A binder for this site has to handle two kinds of chemistry at once. The target, a NUDIX domain-containing protein from Cohaesibacter, presents helices rich in aromatic and aliphatic side chains alongside a patch of glutamates, so one small protein must cover an oily surface and also complement a charged one. All structures and changes in binding described here were computed, and none was measured.

Target sequence: MHSVNRLRKMNVLNMLSKAKISLHLPKWLISLFVLFQSGFRGVSLGVRVVILDAEGAVYLVRHSYMKGWYLPGGGVERGETALEAAKREVAEEAGIQMTGIPELHGVFLYDGYAVPDHICCFIVRDGQWIPMDGANSNGASGDGEIVEGAFFAPEALPDGATAATRARIKEIIEDGPVDDQWLRRA

Starting minibinder, 89 residues: MSEEELRDKVAFEVILLMVLIFKPGLLTRKERKEKIKELAKLMKKHKEIVETSPDIALFQEYMKIFLEKNGRGKFKRRTMKELKKELKK

A model of the two together, with the target as the first chain:
Amino acid sequence: MHSVNRLRKMNVLNMLSKAKISLHLPKWLISLFVLFQSGFRGVSLGVRVVILDAEGAVYLVRHSYMKGWYLPGGGVERGETALEAAKREVAEEAGIQMTGIPELHGVFLYDGYAVPDHICCFIVRDGQWIPMDGANSNGASGDGEIVEGAFFAPEALPDGATAATRARIKEIIEDGPVDDQWLRRA
Amino acid sequence: MSEEELRDKVAFEVILLMVLIFKPGLLTRKERKEKIKELAKLMKKHKEIVETSPDIALFQEYMKIFLEKNGRGKFKRRTMKELKKELKK
Repeated sequence: MHSVNRLRKMNVLNMLSKAKISLHLPKWLISLFVLFQSGFRGVSLGVRVVILDAEGAVYLVRHSYMKGWYLPGGGVERGETALEAAKREVAEEAGIQMTGIPELHGVFLYDGYAVPDHICCFIVRDGQWIPMDGANSNGASGDGEIVEGAFFAPEALPDGATAATRARIKEIIEDGPVDDQWLRRA
Repeated sequence: MSEEELRDKVAFEVILLMVLIFKPGLLTRKERKEKIKELAKLMKKHKEIVETSPDIALFQEYMKIFLEKNGRGKFKRRTMKELKKELKK
């Protein structure tokens, strides 16, 4: 087994310790590893957007690099608000321009990563968006990252729709209690 | 400066720029674009060193795995695509 493969299987602190002993990495390189990981003990912020059409169908996307159907979204970047990130991600992934002010459905914790993620989930209703010029059923960018995007009736979601996606749609359609965890494990 | 010192200096500068560019939340989108141009220029200038440095290769592999495991795979892929564009210019 190659040394790189062994390093891939360790957590960051264990990897740095073992690399120092086994691989004799220079101090400047170890410092750059530490610098890269620093701040990952905090939290991050992301957005996900429920886009509804006139029939109440929900827009979902598939990415070329992963299985399943997801709500459009992504990380909030430095220097933008959560709303700005939602607008940007919807345009980039769905080919849709938001024309109204979306409703904030809730803020959810997802703790499945080493850095806990907080997700602002927005609702964009019929009449609050228009298709962008050049958008089609294959996604907004056409650069191959999004394989497919489509509206699905809530009662006929595709088999690959995630449990988190199904939970958010149920909350919205039934106007029921809004959870505070993105995905409940048990 | 010795050949080994030059290789270390170039590797440090390349990896530092990768840290700045690929650490989510550190730079604005505009700042990242400018740093990607800077990184691409440096990588072209020292192509042999970059292509043969075990330090750069190890950091790139670690960075990619770390970002995927922390839900930043989309950010990584988009940022890598932009870097590849700059390298082709």

Each step was made from, and compared with, the parent sequence, meaning the best design up to that point.

## Step 1: G25W, Y62E

The backbone of binder Gly25 hydrogen-bonded to target Arg78, and binder Tyr62 lay against target Val12, Phe33 and Phe36. The variant was predicted to associate far less readily than the parent sequence and was dropped. It could not be placed reliably on the target. Burying a carboxylate among hydrocarbons may have been costly, as may replacing a flexible loop glycine with tryptophan.

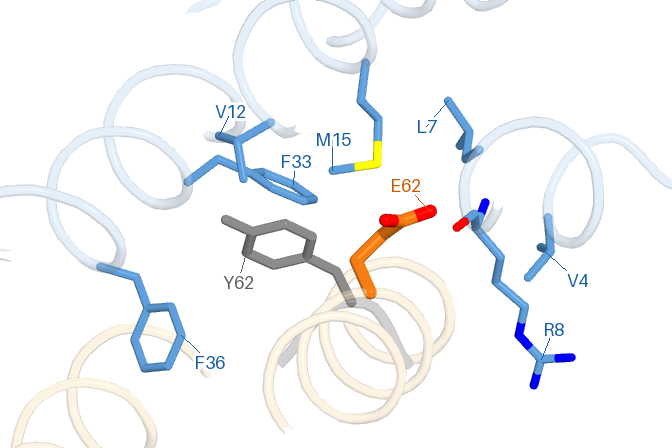
Y62E overlaid on the earlier pose near target Val12, Phe33 and Phe36, with the old side chain gray, the new one orange and target residues blue. Here and below, any dashes link polar atoms that lie close in one sampled model; some don't hold up in repeat predictions, and the text doesn't count them.

## Step 2: K69I

Binder Lys69, in helix 4, only grazed target Tyr113. Once K69I was in the sequence, predicted affinity was higher, and the change was kept. Isoleucine settled against target Val4, Leu7 and Arg8, while binder Arg72 reached target Val115. A branched hydrocarbon probably suited these nonpolar surfaces better than a charged amine.

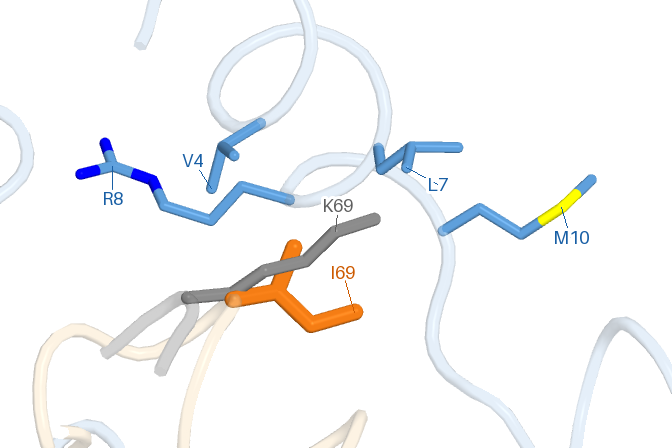
K69I with target Val4, Leu7 and Arg8.

## Step 3: D8E, K23R, G73Y, K81I

Binder Asp8 brushed target Trp28, and binder Lys23 hydrogen-bonded to the target backbone at Leu35, Phe36 and Ser38. Binder Gly73 had no steady partner, while binder Lys81 paired with target Asp143. What followed for modelled binding was enhancement, and all four changes were carried forward.

The longer Glu8 hydrogen-bonded to target Trp28. The new Arg23 bonded to target Leu35 and Ser38 and lay along Phe36 and Gly39. Binder Tyr73 met target Tyr65, and binder Ile81 rested on target Asp143. Any of these could have contributed.

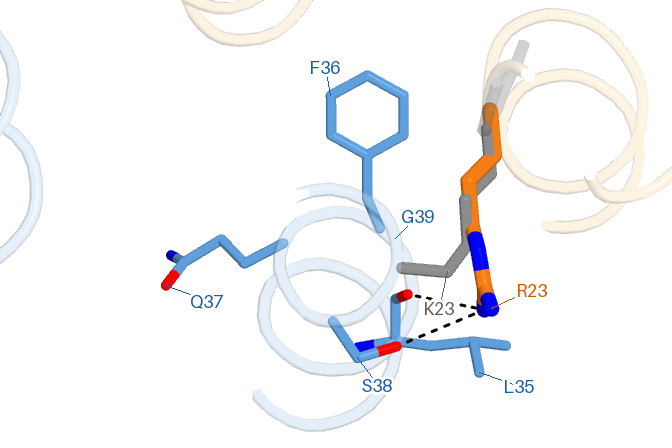
K23R with the target stretch from Leu35 to Gly39.

## Step 4: F66I, E82K

Binder Phe66 touched target Phe36, Gln37 and Phe40, whereas binder Glu82 made no lasting contact. Predicted binding under these changes was improved, and both joined the parent sequence. Ile66 stayed against both target phenylalanines, binder Phe22 gained contact with target Phe36, and Lys82 of the binder remained free. The smaller side chain may have eased the fit, though a more positive overall charge could also have helped.

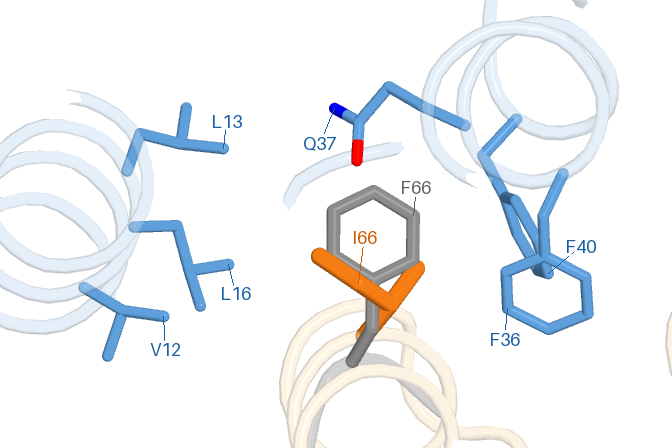
F66I with target Phe36, Gln37 and Phe40.

## Step 5: R23K

Binder Arg23 bonded to the backbone of target Leu35 and lay over Phe36 and Gly39. The lysine variant was predicted to associate less readily than the parent sequence, so arginine stayed. Lysine recovered its earlier backbone hydrogen bonds but missed target Gly39, and the bond from binder Asn70 to target Val115 disappeared. Local hydrogen bonding thus seemed a poor guide to the fit of the whole interface.

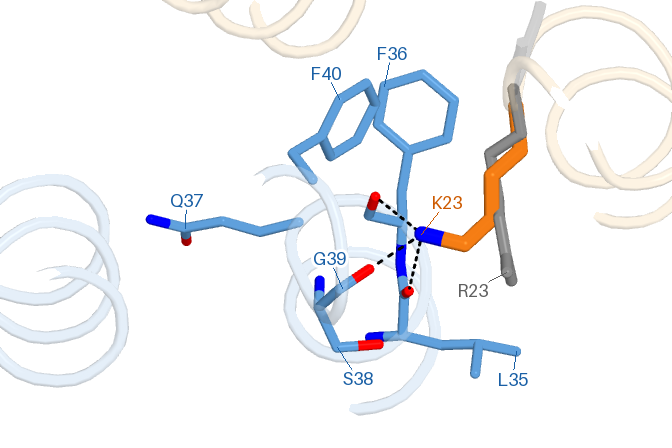
R23K with target Leu35, Phe36, Ser38 and Gly39.

## Step 6: F22L, G25A, L58P, F59N

Binder Phe22, Leu58 and Phe59 together covered target Leu23, Leu25, Phe33 and Phe36, and binder Gly25 skimmed target Arg78. Once these changes were in the sequence, computed affinity was much lower, and they were discarded. No dependable complex emerged. Proline may have disrupted helix 4, and asparagine is a poor substitute for a buried ring, but neither was tested alone.

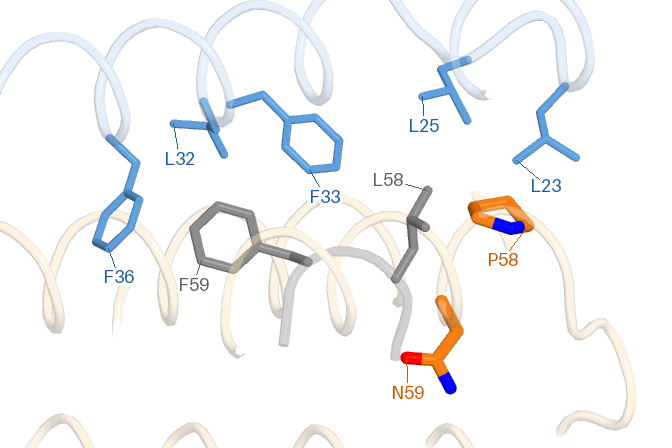
L58P and F59N overlaid on the earlier pose, with target Leu25, Phe33 and Phe36.

## Step 7: F12I, L16W, N70W

Binder Phe12 sat on target Trp28 and Leu32, the latter just within reach of binder Leu16. Binder Asn70 touched target Phe40 and bonded to the Val115 backbone. The changes had about no net effect on predicted binding and were not kept. On the target, the new isoleucine touched only Trp28, while the tryptophans covered Leu32, Leu35, Gly39, Phe40 and Val115. Added burial may have balanced the lost contacts.

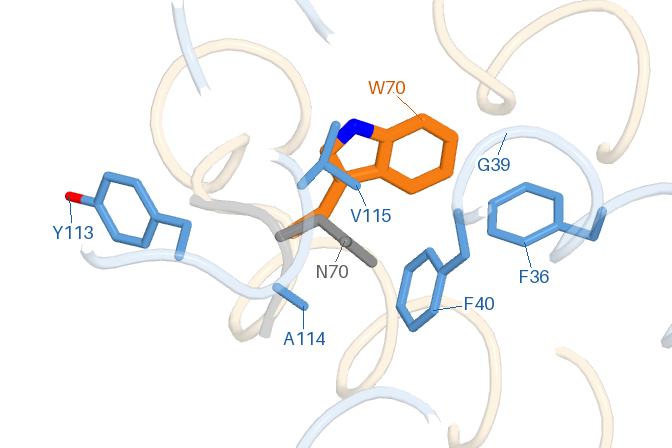
N70W with target Gly39, Phe40 and Val115.

## Step 8: R23Y, L58S, Y62L, G71Y

Binder Arg23 bonded to target Leu35, and binder Leu58 touched target Leu23, Leu25 and Phe33. Binder Tyr62 made both nonpolar contacts and hydrogen bonds around target Phe33, and binder Gly71 grazed target Tyr113. Modelled binding under these changes was severely impaired, so the parent sequence stood. In the binder, Tyr23 and Leu62 lacked the old hydrogen bonds, Ser58 hardly reached the target, and Tyr71 found no partner. Thinner hydrophobic cover was a plausible part of the loss.

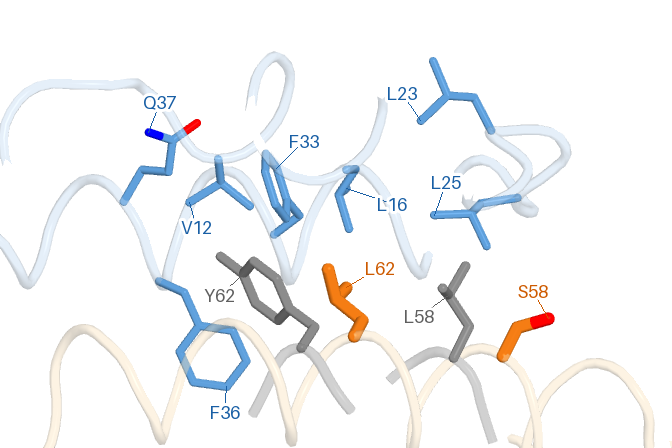
Y62L and L58S with target Leu16, Leu25 and Phe33.

## Step 9: G25Q, Y62I, K76F

Binder Gly25 lay marginally against target Arg78, and binder Lys76 had no stable contact. Binder Tyr62 touched target Leu16, Phe33 and Phe36, with hydrogen bonds to Phe33 and Gln37. The variant was predicted to associate more readily and became the parent sequence.

Of those target partners, the new Ile62 kept only Phe33, but binder Phe59 gained target Leu29 and Leu32, and binder Ile69 gained target Ala114. The new Gln25 made only glancing contacts, and Phe76 no steady ones. The benefit may have come from neighbouring residues settling closer, although no single change could be credited.

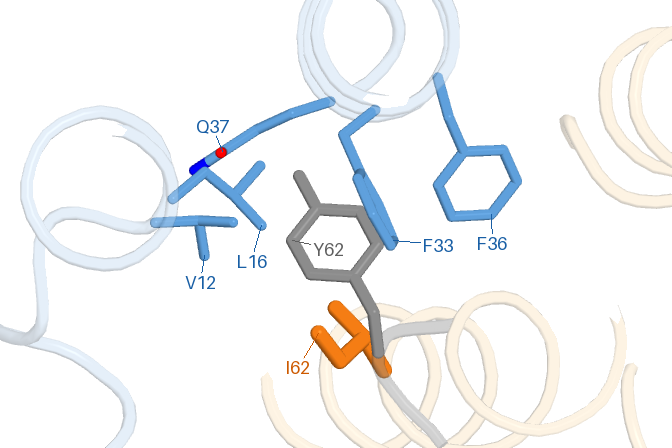
Y62I with target Leu16, Phe33 and Phe36.

## Step 10: R23N, Q25F, I62F

Binder Arg23 engaged target Leu35 and Phe36, binder Gln25 skimmed the target around Ser44, and binder Ile62 touched target Phe33. With the changes in place, expected affinity was essentially unchanged, and the parent sequence was retained. Asparagine nearly lost contact, while the ring at 25 met target Phe40 and Ser44 and the ring at 62 met target Val12, Phe33 and Phe36. These gains perhaps offset the loss of arginine.

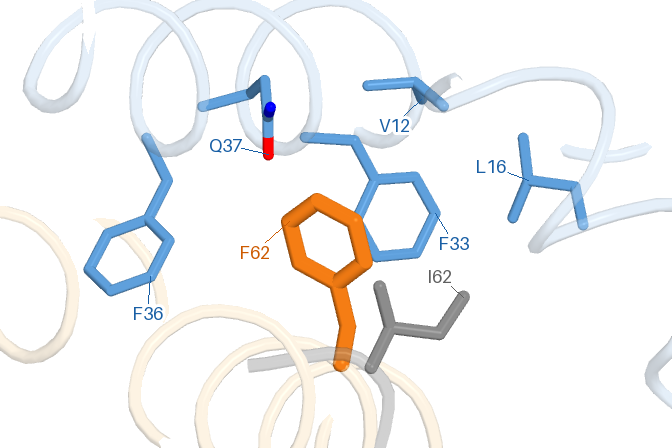
I62F with target Val12, Phe33 and Phe36.

## Step 11: E8F, L16A, I66L, K74R

Binder Glu8 bonded to target Trp28, and binder Leu16 brushed target Leu32. Binder Ile66 touched target Val12, Phe36 and Phe40, and binder Lys74 formed a salt bridge with target Glu93. What followed for predicted binding was a large impairment, and the set was dropped. The new Arg74 added salt bridges to target Glu89 and Glu145, but position 8 lost its hydrogen bond and position 66 lost target Phe40. Those losses may have outweighed the extra charge pairing.

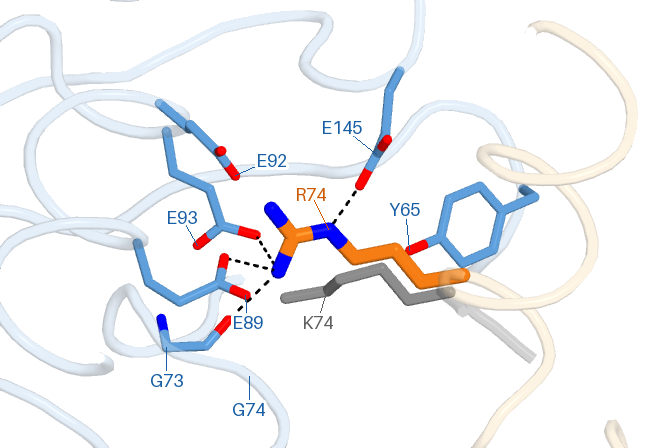
K74R with target Tyr65, Glu89, Glu93 and Glu145.

## Step 12: P24I, F59Y, I62V, R78Q

Binder Pro24 rested on target Phe40, and binder Phe59 and Ile62 covered the surface around target Phe33. Binder Arg78 paired with target Glu89, Glu92, Glu93 and Glu145. Computed binding under these changes was greatly impaired, and none was kept. No trustworthy bound arrangement was found. Removing a positive charge from the acidic cluster was a likely cost, as was adding a hydroxyl to an oily contact.

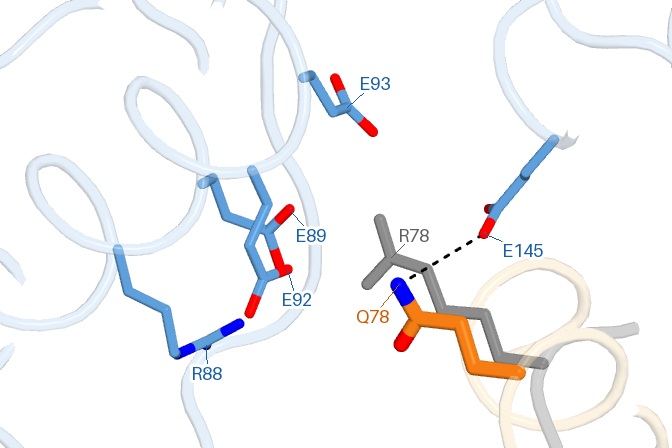
R78Q with target Glu89, Glu92, Glu93 and Glu145.

## Step 13: L16H, G71K

Binder Leu16 and Gly71 made only faint contact with target Leu32 and Tyr113, respectively. The variant was predicted to associate much less readily than the parent sequence and was set aside. Histidine remained peripheral and lysine reached target Tyr110 and Tyr113, but binder Ile69 lost its backbone hydrogen bond to target Ala114, and binder Phe59 left target Leu32. Glycine may have permitted a loop shape that larger residues disfavored, though the histidine could also have been responsible.

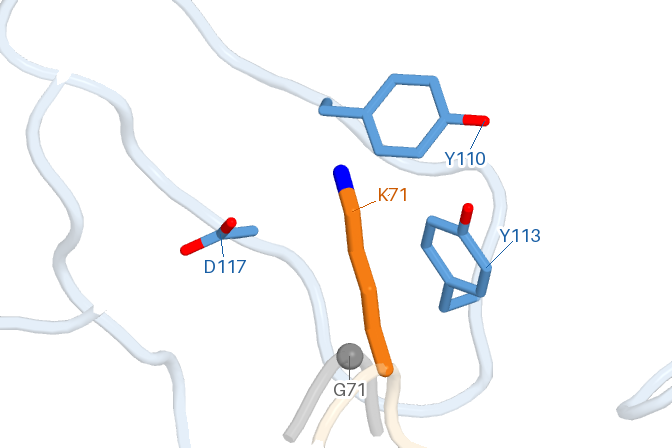
G71K with target Tyr110 and Tyr113.

## Step 14: E8R, R78S

Binder Glu8 hydrogen-bonded to target Trp28, and binder Arg78 sat among the target glutamates. Once both changes were in the sequence, predicted affinity was lower, and neither was adopted. The new Arg8 had no steady partner, and serine scarcely reached target Glu145. Losing the hydrogen bond, the salt bridges or both probably explained the decline.

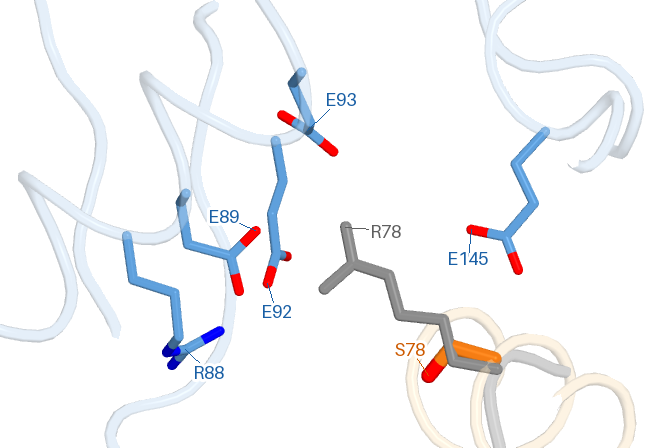
R78S with target Glu89, Glu92, Glu93 and Glu145.

## Step 15: R29K

Binder Arg29, in helix 2, formed salt bridges with target Glu77 and Glu92, close to target Arg88. The consequence for modelled binding was impairment, so arginine stayed. Lysine lost those bridges yet remained near the like charge, and binder Arg32 also parted from target Glu77. Arginine's reach and broad guanidinium group seemed to matter beyond charge alone.

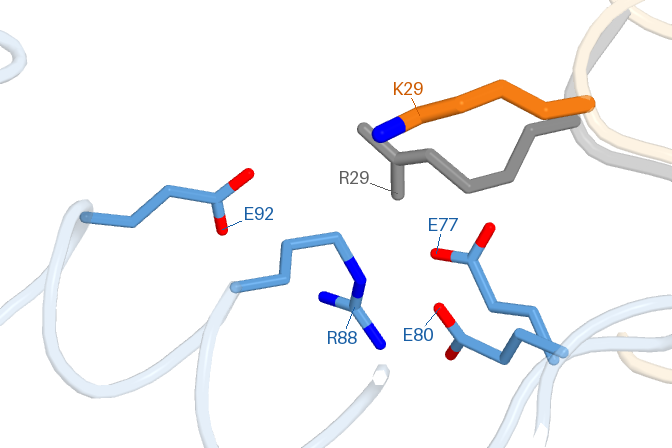
R29K with target Glu77, Arg88 and Glu92.

## Step 16: I66Y, F75L

Binder Ile66 nestled among target Val12, Phe36 and Phe40, while binder Phe75 grazed target Glu77. Predicted binding under this pair was strongly impaired, and it was rejected. Tyrosine added contact with target Asn11 and a hydrogen bond to Gln37, while leucine had no lasting partner. Binder Phe22, Ile69 and Lys74 all lost contacts, suggesting that the bulky ring may have shifted the interface.

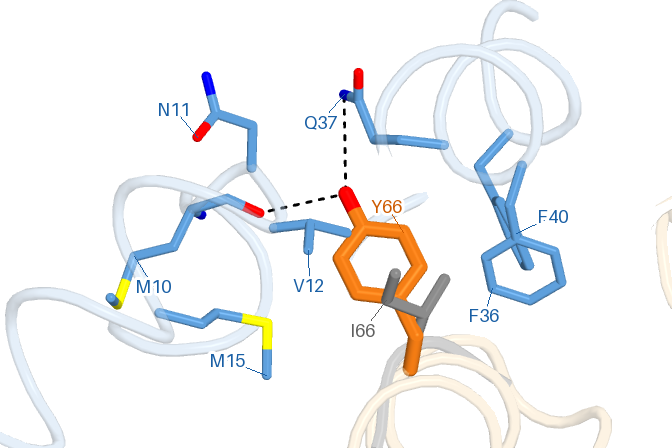
I66Y with target Asn11, Phe36, Gln37 and Phe40.

## Step 17: E68L

Binder Glu68, in helix 4, had no persistent contact with the target. The variant was predicted to associate about as readily as the parent sequence, which was retained. Leucine found no partner either, consistent with a position outside the interface.

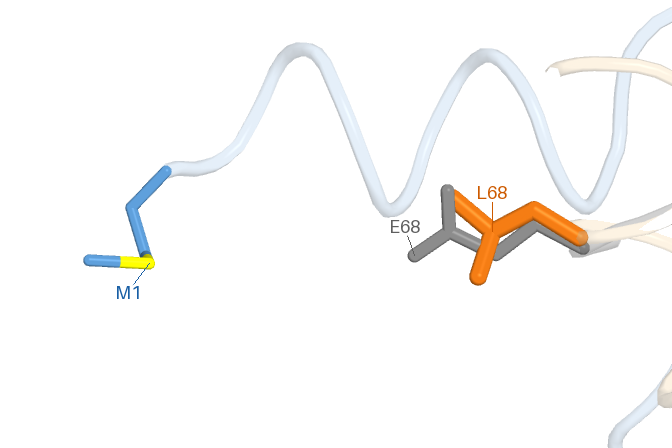
E68L with target Met1.

## Step 18: P24E, L26R, I66H

Binder Pro24 touched target Phe40, binder Leu26 skimmed target Arg78, and binder Ile66 lay among target Val12, Phe36 and Phe40. With these changes in the sequence, computed affinity was far lower, and they were dropped. Glutamate and arginine made only slight contact. Histidine kept the same neighbours, but binder Phe22 and Ile69 lost target Phe36 and Ala114, respectively. Polar groups probably suited this oily region poorly.

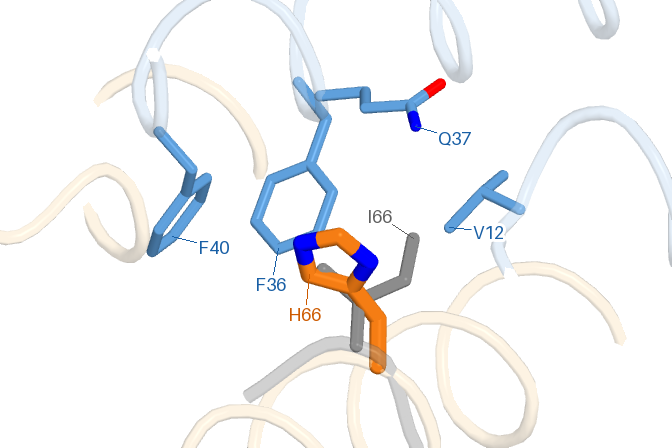
I66H with target Val12, Phe36 and Phe40.

## The final design

The best design was the one from step 9, with far better predicted binding than the start. It carried D8E, K23R, G25Q, Y62I, F66I, K69I, G73Y, K76F, K81I and E82K.

Final sequence: MSEEELREKVAFEVILLMVLIFRPQLLTRKERKEKIKELAKLMKKHKEIVETSPDIALFQEIMKIILEINGRYKFFRRTMIKLKKELKK

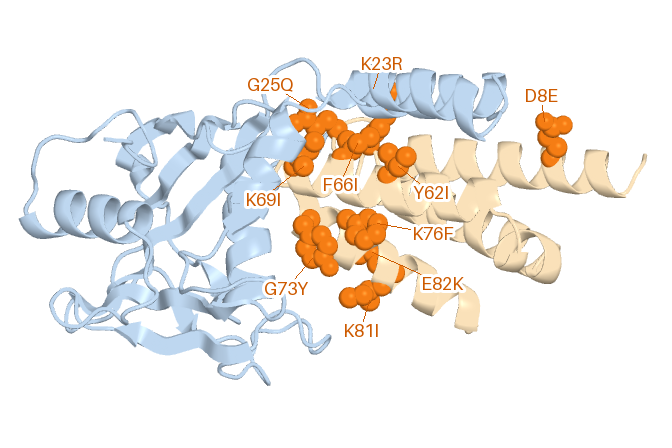
The whole final complex, with the target pale blue, the binder pale orange and side chains that differ from the start as orange spheres.

## What this target wants from a binder

The predictions favored continuous nonpolar cover over target Trp28, Leu32, Phe33, Phe36 and Phe40, supplied mainly by binder Phe12, Ile15, Val19 and Phe22 in helix 1 and Leu58, Phe59, Ile62, Met63, Ile66 and Leu67 in helix 4. Isoleucine at binder position 69 extended that cover and had the support of a single change. Position 62 accommodated isoleucine or an aromatic ring. Designs with isoleucine at 66 fared best, although every comparison there involved other changes.

On the acidic side, they favored binder Arg29 and Arg32 facing target Glu77, and binder Lys74 and Arg78 facing the cluster around target Glu93. Arginine outperformed lysine at binder position 29, and also at 23, where it bonded to the target backbone. Binder Glu8 added a hydrogen bond to target Trp28.

The predictions argued against treating arginine and lysine as interchangeable. On the weaker evidence of combined changes, they also disfavored polar residues or proline on the oily face of helix 4, a neutral residue at binder position 78, and replacement of binder Glu8, Pro24 or Gly71. New local contacts often brought no predicted benefit when established ones were lost elsewhere.